# Mutating a helical minibinder against a Legionella vir region protein

The binder covers a patch of the Legionella vir region protein where β-strands meet their neighboring loops. The strands offer aromatic and aliphatic side chains, while the loops are largely polar and include several acidic residues. All structures and binding effects described here come from computation rather than experiment.

Target sequence: MKTLLLFVGIFILNSSFSQTKTISTVTIGNLEIMTEDILVEPNTWRTLTKASLEIGGGWRLPTIDELSVLYTNRDLIGGFDKYCYWSSTEFPNSADQDAVFYMMFNAHNGEDGKQVGCLKTERAWVRHVRLTK

Starting binder: MTEAEKEAEKKEILKKIKRLRKAAEKLSKSGEVNDEQKEQLKHIIRFMKKVEKVEDVDNFLQNAEVVFHLVNRFLPDANGSGADMQELKRLLQ

Predicted starting complex, target first:
């Protein structure tokens, strides 16, 4: 398990007094995965994509295929207690790309783990990943 | 599924989407929803209108599933909704 130091959430930028947090990771294949959701609330796809890029270090939203890997391994990785999670994969249906793929983890309605399209203006959570080495 | 079977399915699903859109539009104008819900419905209705115009049958069928997911996601789990919300729920399934 790898440990890294991060500013957590949007509120890190507003604090002149830094409180260092240690974020654990798990590696599956060539993918490094945070063991918790470090952004503190669900938001729109664009807002969370921007917030994720601001973390740095190569951290990003998973692709929809990577999100399937996260779902399959969710008990090993841990911390997946939210309803649904964004992917970076655009849904292939419009010039403006109104929808992206996301995935339900805890809907408990038979649809968990399925690659589903959702509007970018809806709210969902993010689990961060990056490529190893 | 044959192309003829897909086109027949598209016709039926298109009717359902139009009924859902009209119910969503009515709900948006009702007193049953707050400002956040109205904003959410605005985006869903706009998307419904786009899907109604999709000519490619495979793209239409894929996007229709997104419409149904969005309406289902919008609908509350708990009782206490008004008549227009109940109609939207009825039309979904």
């Amino acid at each position: 398990m790898k440990t890294l130091l991060l500013f957590v959430g949007i509120f890190i930028l507003n604090s002149s007094f830094s409180q260092t947090k240690t974020i654990s990771t798990v590696t599956i294949g060539n993918l490094e995965i945070m063991t918790e959701d470090i952004l503190v609330e669900p938001n729109t796809w664009r807002t969370l994509t921007k917030a994720s890029l601001e973390i740095g270090g190569g951290w990003r939203l998973p692709t929809i295929d990577e999100l399937s890997v996260l779902y399959t391994n969710r008990d090993l990785i841990g911390g997946f207690d939210k309803y649904c999670y964004w992917s970076s994969t655009e849904f292939p249906n419009s010039a403006d790309q109104d929808a992206v793929f996301y995935m339900m983890f805890n809907a408990h309605n038979g649809e968990d783990g399925k690659q589903v399209g959702c509007l970018k203006t809806e709210r969902a959570w993010v689990r961060h990943v990056r490529l190893t080495k | 599924m044959t192309e003829a079977e897909k086109e027949a399915e598209k016709k039926e699903i298109l009717k359902k989407i139009k009924r859902l859109r009209k119910a969503a539009e009515k709900l948006s104008k009702s007193g049953e929803v707050n400002d956040e819900q109205k904003e959410q419905l605005k985006h869903i209705i706009r998307f419904m209108k786009k899907v109604e115009k999709v000519e490619d049958v495979d793209n239409f069928l894929q996007n229709a599933e997104v419409v149904f997911h969005l309406v289902n996601r919008f609908l509350p789990d708990a009782n206490g909704s008004g008549a227009d919300m109940q109609e939207l729920k009825r039309l979904l399934q």

The 93-residue binder meets this surface with its second and third helices. On helix 2, Q40 hydrogen-bonds to target E122, H43 rests against target T121, F47 covers target L119, and K50 forms a salt bridge with target D98.

On helix 3, Q62 and V66 lie against target F91, with V66 also over target G117, and N63 hydrogen-bonds to target N93. Binder H69 sits against target Y102, M104 and V116, L70 meets target L119 and E122, and R73 reaches target Y102, E122 and R123.

## Q40E, K50Y, V66T and L70M

The predicted effect of these four mutations on affinity is strongly detrimental. The candidate cannot be placed reliably on the target, so its new contacts are unknown. Q40E would put an acid beside target E122, K50Y removes the charge that paired with target D98, and V66T and L70M alter the hydrophobic packing. Any of them could contribute, and the starting design remains the current lead.

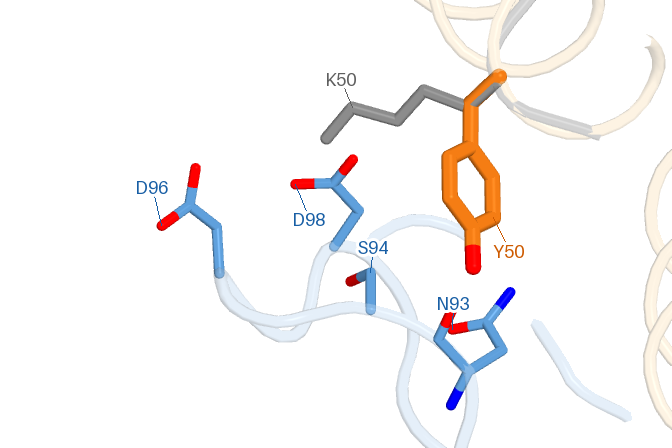
K50Y is laid onto the earlier design's pose near target N93, S94, D96 and D98, with the old side chain gray, the new one orange and the target's residues blue. In every panel, a dashed line is a polar contact in that particular model; the description keeps to bonds found in a majority of the models.

## Q62G

The modelled complex with Q62G is likely tighter than with the current lead. The glutamine lay against target F91, which glycine only grazes, but binder N59, a turn away on helix 3, gains a hydrogen bond to target N93. Removing the side chain may let this part of the helix settle better against the loop. Q62G is carried forward.

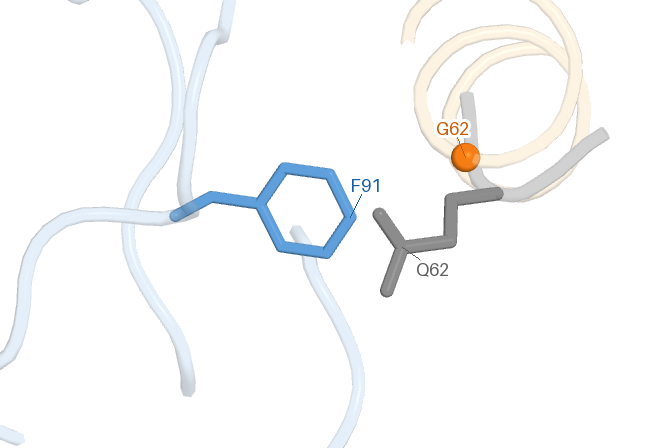
Q62G is shown beside target F91.

## K50H, G62F, V66I and L70V

If these mutations are made, the current lead is expected to remain by far the better binder. In the lead, K50 pairs with target D96 as well as D98, a role that a mostly neutral histidine would fill poorly. G62F and V66I add bulk near target F91, while L70V shortens a side chain that reaches target L119. No dependable pose emerges to help separate these effects.

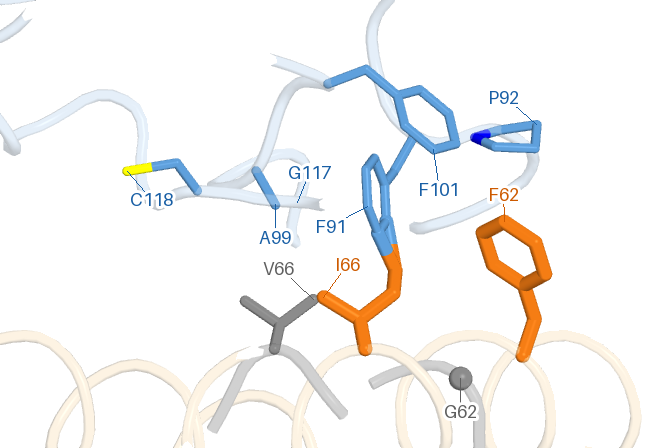
V66I and G62F are shown with target F91, P92, A99, F101, G117 and C118.

## I44L, N59F, V66A and L70F

This set is predicted to harm affinity badly, and the binding geometry becomes uncertain. N59F removes the amide that bonded to target N93, V66A leaves less side chain to cover target F91 and G117, and L70F may crowd target L119 and E122. Binder I44 only skimmed L119 to begin with. The loss cannot be assigned to any one mutation.

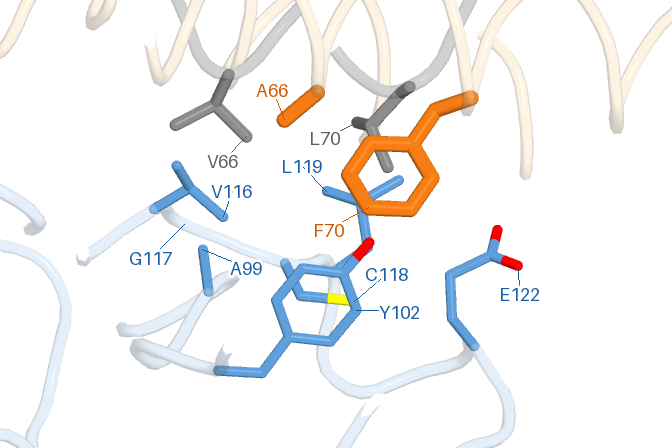
L70F and V66A are shown with target A99, Y102, V116 through L119, and E122.

## R73K

With R73K, the computed complex is likely much looser than with the current lead. Lysine keeps the salt bridge to target E122 and lies against target Y102, but loses the hydrogen bonds to Y102 and the backbone of target R123. Positive charge alone seems insufficient here: arginine's broad guanidinium group can donate hydrogen bonds across a span that lysine's amine cannot.

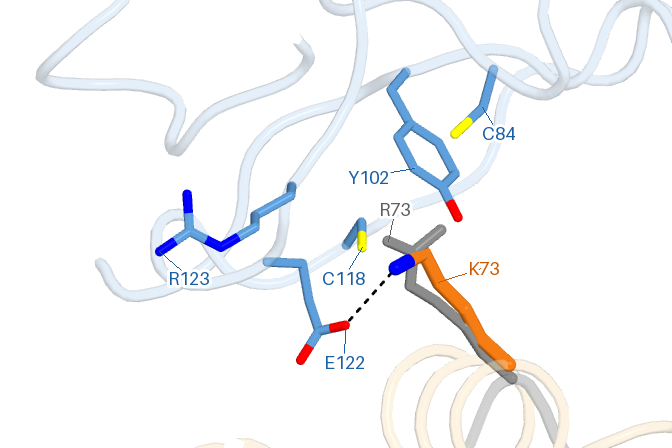
R73K is shown among target C84, Y102, C118, E122 and R123.

## F47G

Making F47G should, by prediction, leave the current lead much the stronger binder. The phenylalanine extends from helix 2 onto target L119 and D98, and without it the candidate has no well-defined position. The ring probably supplies packing that glycine cannot replace, and glycine may also loosen the helix.

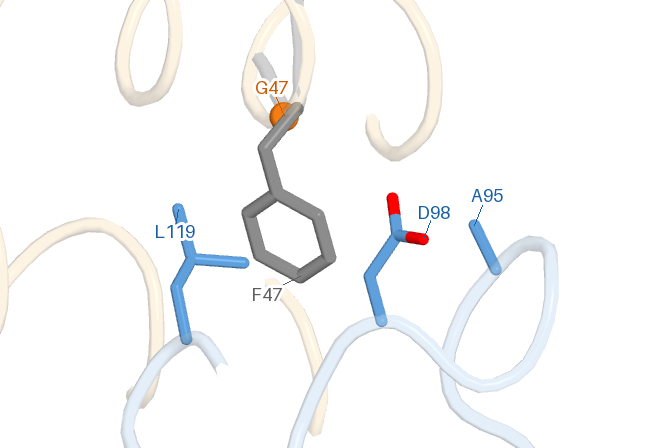
F47G is laid onto the earlier design's pose near target A95, D98 and L119.

## H43S

The expected effect of H43S on affinity is a large loss. Histidine rested on target T121, whereas serine hardly reaches T121 or L119. Binder L70 picks up target C118, but binder R73 stops packing against target E122. Serine probably lacks the surface that the ring presents to T121.

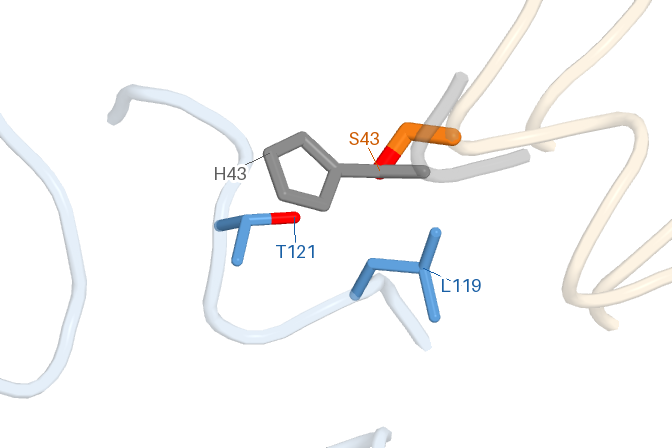
H43S is shown beside target L119 and T121.

## R73Q

The binder bearing R73Q is predicted to form a far looser complex than the current lead, and its pose is unresolved. Glutamine can donate hydrogen bonds, but it is shorter than arginine and neutral. It cannot form the salt bridge to target E122 and probably struggles to span target Y102 and the R123 backbone.

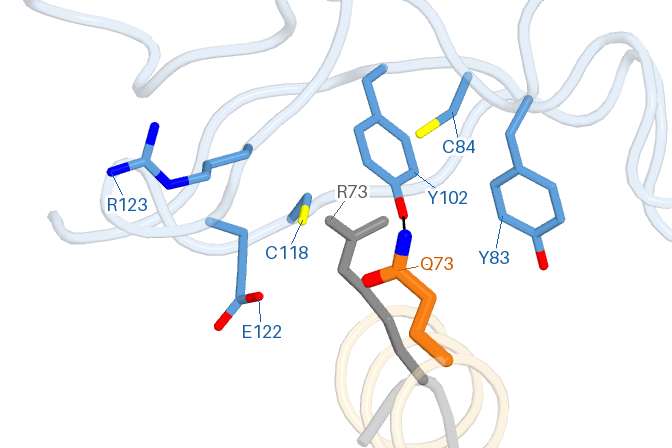
R73Q is shown with target Y83, C84, Y102, C118, E122 and R123.

## F47V, N59L, G62I and N63Y

If this group goes in, the current lead is expected to stay well ahead in affinity. F47V shrinks the side chain over target L119, and G62I restores bulk beside target F91. N59L and N63Y replace the amides that bonded to target N93 and its backbone. Larger, less polar residues plausibly suit that loop poorly, but the mutations come together and yield no trustworthy pose.

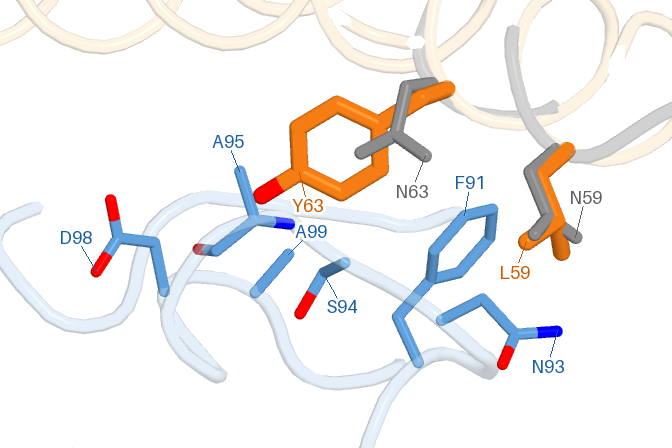
N63Y and N59L are laid onto the earlier design's pose near target F91, N93, S94 and A95.

## R73V

For R73V, the computed effect on affinity is severely detrimental. Valine only brushes target Y102, and arginine's hydrogen bonds and salt bridge disappear. Binder L70 also loses its contact with target E122. A short hydrocarbon seems to have neither the reach nor the polarity for this site.

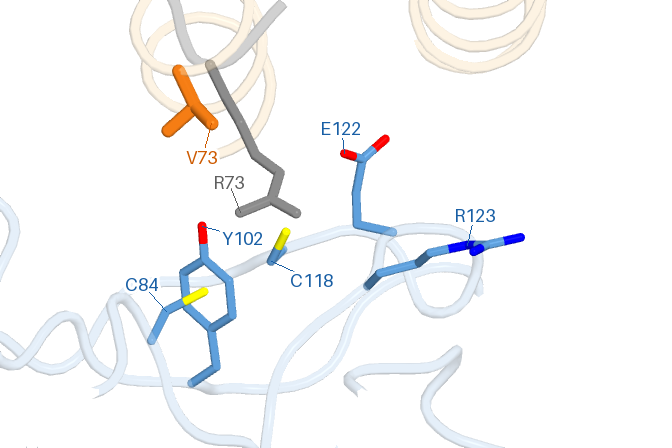
R73V is shown among target C84, Y102, C118, E122 and R123.

## K26R, H43N, G62N and R73K

The modelled complex with these mutations is likely much looser than with the current lead. Binder position 26, on helix 1, makes no lasting target contact before or after. N43 still rests on target T121, and N62 meets target F91. K73 again keeps the salt bridge to target E122 but loses the hydrogen bonds. R73K was costly alone and could account for this result, although the others may contribute.

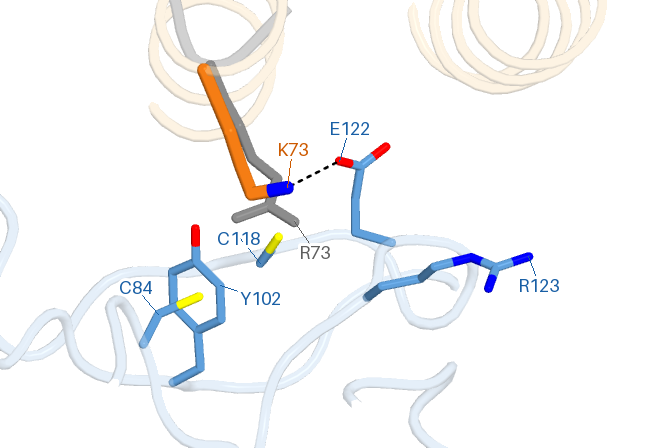
The R73K mutation of this candidate is shown with target C84, Y102, C118, E122 and R123.

## N59Q

If N59Q is made, the current lead is predicted to remain the better binder. Glutamine still lies against target N93 but no longer hydrogen-bonds to it. The amide is the same, so the extra methylene probably carries it out of register with its partner.

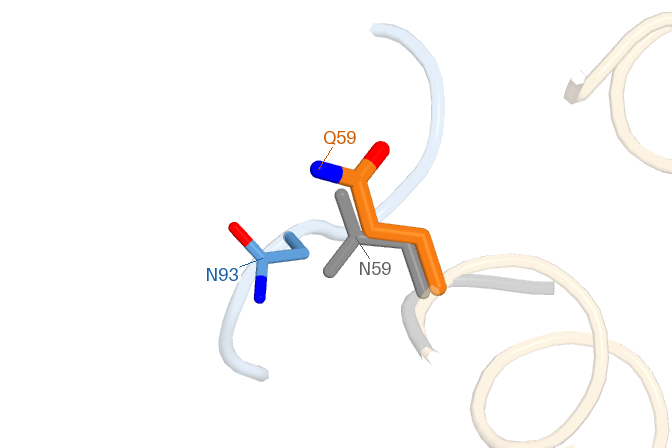
N59Q is shown beside target N93.

## K50L

K50L has a strongly unfavorable predicted effect on affinity. Lysine lay along target D96 and formed salt bridges with D96 and D98, while the leucine candidate finds no reliable placement. The likely problem is that a hydrophobic side chain offers this acidic loop no compensating charge.

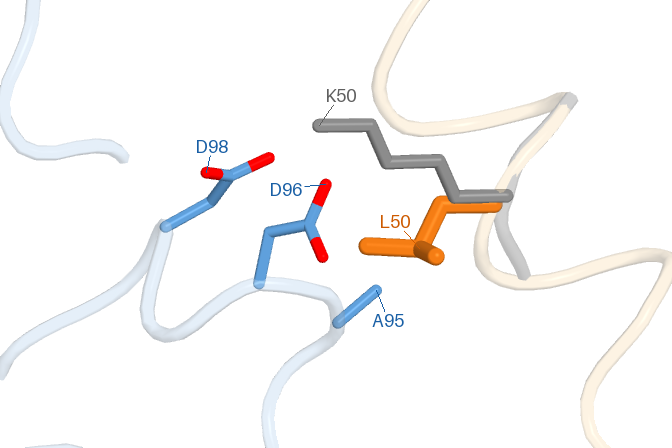
K50L is laid onto the earlier design's pose near target A95, D96 and D98.

## Q40N, I44G, K50L and N63H

This candidate's complex is expected to be far looser than the current lead's, and its geometry is uncertain. It includes K50L, already damaging alone. Q40N also shortens the amide that reached target E122, I44G removes a side chain near target L119, and N63H replaces a partner of the target N93 backbone. Their separate effects are unknown.

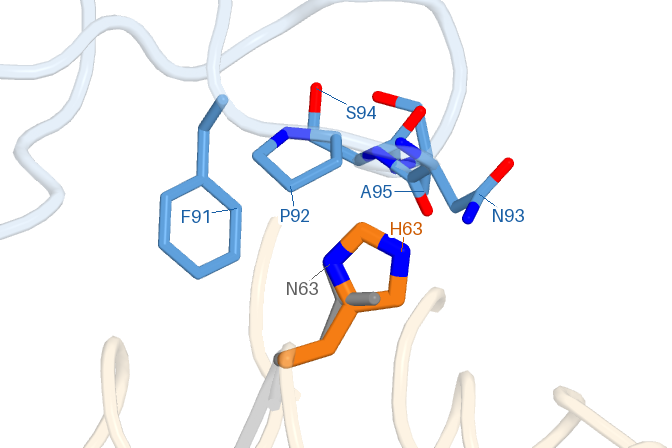
N63H is laid onto the earlier design's pose beside target F91 through A95.

## H43Q

With H43Q in place, the current lead is predicted to bind much better than the candidate. Like serine, glutamine makes only glancing contact with target L119 and T121. New packing of binder L70 on target C118 and binder R73 on target Y102 does not compensate. Length alone apparently cannot replace histidine, whose flat ring may fit T121 better.

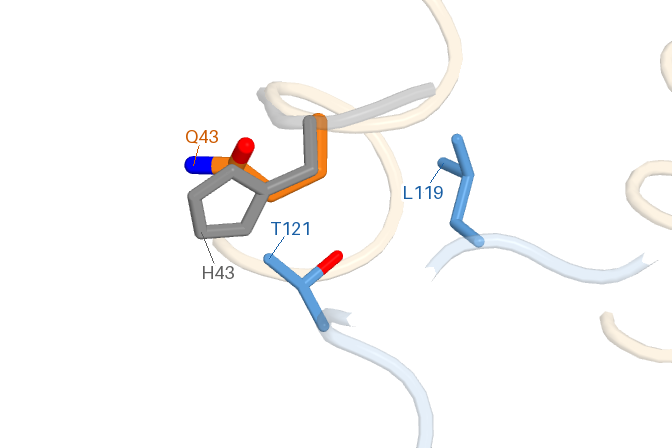
H43Q is shown beside target L119 and T121.

## V66L

The computed effect of V66L on affinity is sharply detrimental. Valine sits against target F91 and G117, whereas the leucine candidate cannot be positioned with confidence. Because G117 has no side chain, helix 3 probably comes close to the strand here, leaving a space that fits valine but not the longer leucine.

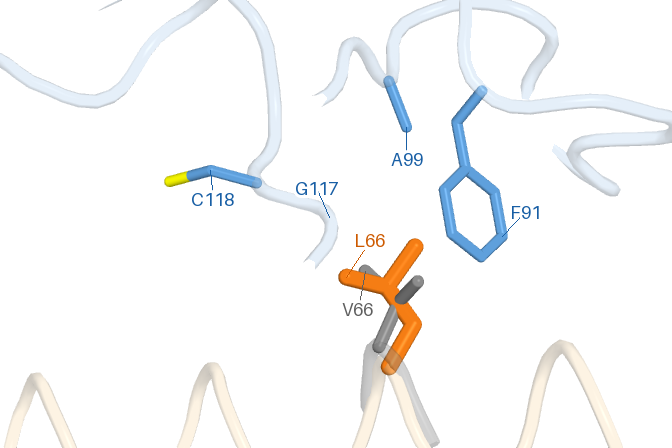
V66L is shown with target F91, A99, G117 and C118.

## E3L, Q40R, N59D and P76Y

The predicted complex with this combination is likely tighter than with the current lead. R40 forms a salt bridge with target E122 in place of glutamine's hydrogen bond and packing. Binder R73 stops packing against E122 but keeps its own salt bridge. D59, about the size of asparagine, preserves the hydrogen bond and packing with target N93. Binder positions 3 and 76 make no persistent target contact in either form.

The new charge pair is an attractive explanation, but no candidate isolates it. All four mutations are carried forward alongside Q62G.

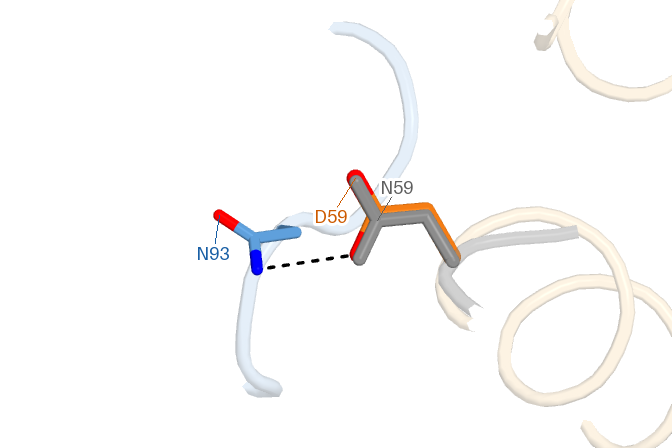
N59D is shown beside target N93.

## F47R

If F47R goes ahead, the current lead is expected to remain much the better binder. In the lead, phenylalanine covers target A95, D98 and L119. Arginine keeps L119 and pairs with D98, but binder K50 loses its own salt bridge to that aspartate. Binder N63 also loses its packing on target S94 and its bond to the A95 backbone. Extra packing of binder R40 and R73 on target E122 does not offset this. The new charge seems to compete with K50 while giving up the ring's broad contact.

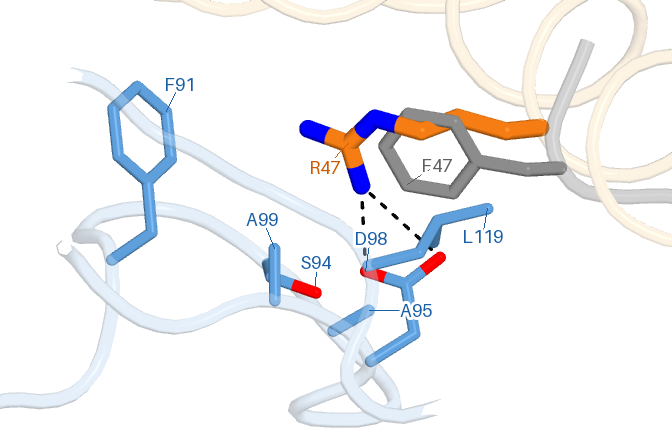
F47R is shown with target F91, S94, A95, D98, A99 and L119.

## I44Y, R46Q, K50Q and R73M

The predicted effect of these mutations on affinity is detrimental. Where isoleucine only skimmed target L119, Y44 lies against L119 and E122 and hydrogen-bonds to the latter. However, Q50 touches target D96 without either salt bridge, and M73 merely grazes target Y102 and M104, giving up arginine's polar contacts. Binder position 46 has no stable contact either way. The tyrosine may offset some of the loss, but it is not tested alone, and the current lead stands.

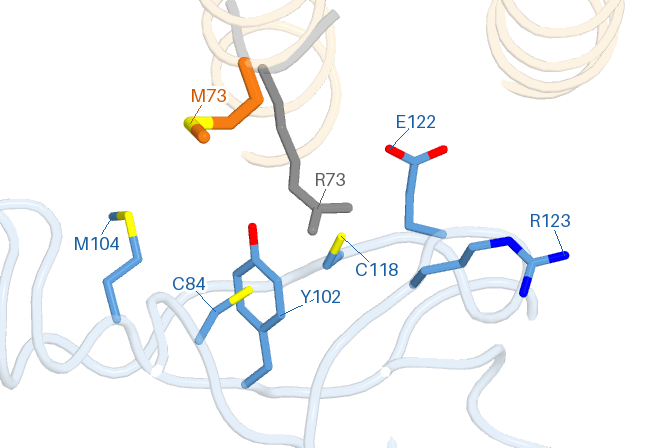
R73M is shown among target C84, Y102, M104, C118, E122 and R123.

## The design with E3L, Q40R, N59D, Q62G and P76Y

The best design overall carries these five mutations. It is predicted to bind far better than the starting design, and its interface is modelled with confidence.

Final binder: MTLAEKEAEKKEILKKIKRLRKAAEKLSKSGEVNDEQKERLKHIIRFMKKVEKVEDVDDFLGNAEVVFHLVNRFLYDANGSGADMQELKRLLQ

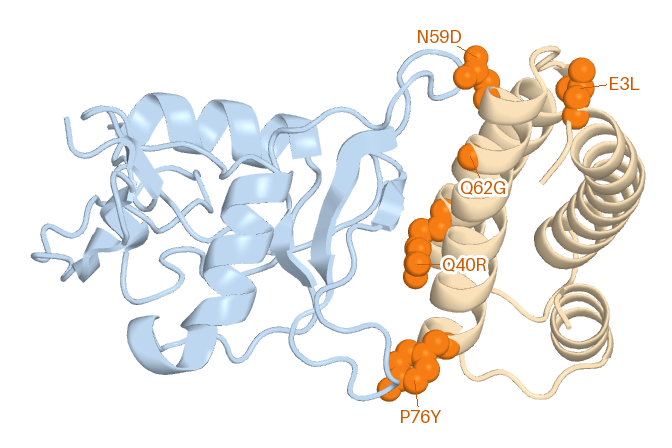
The whole final complex is shown with the target pale blue, the binder pale orange and the side chains that differ from the start as orange spheres.

## What this target wants from a binder

The predictions favor positive charges placed against the target's acidic loops: binder K50 at target D96 and D98, and binder R40 and R73 at target E122. Position 73 appears to need arginine itself, which also bonds to target Y102 and the R123 backbone.

Between these charges they favor closely fitted packing, with binder F47 and L70 over target L119, a compact V66 on target F91 and G117, and the H43 ring on target T121. Binder H69 lies against target Y102, M104 and V116, though no mutation tests it. Near the target N93 loop, they favor short hydrogen-bonding residues at binder positions 59 and 63, with glycine at 62.

The changes to avoid, by these predictions, are replacing binder R73, even with lysine, removing the charge at 50, giving up the rings at 43 or 47, and lengthening the side chains at 59 or 66.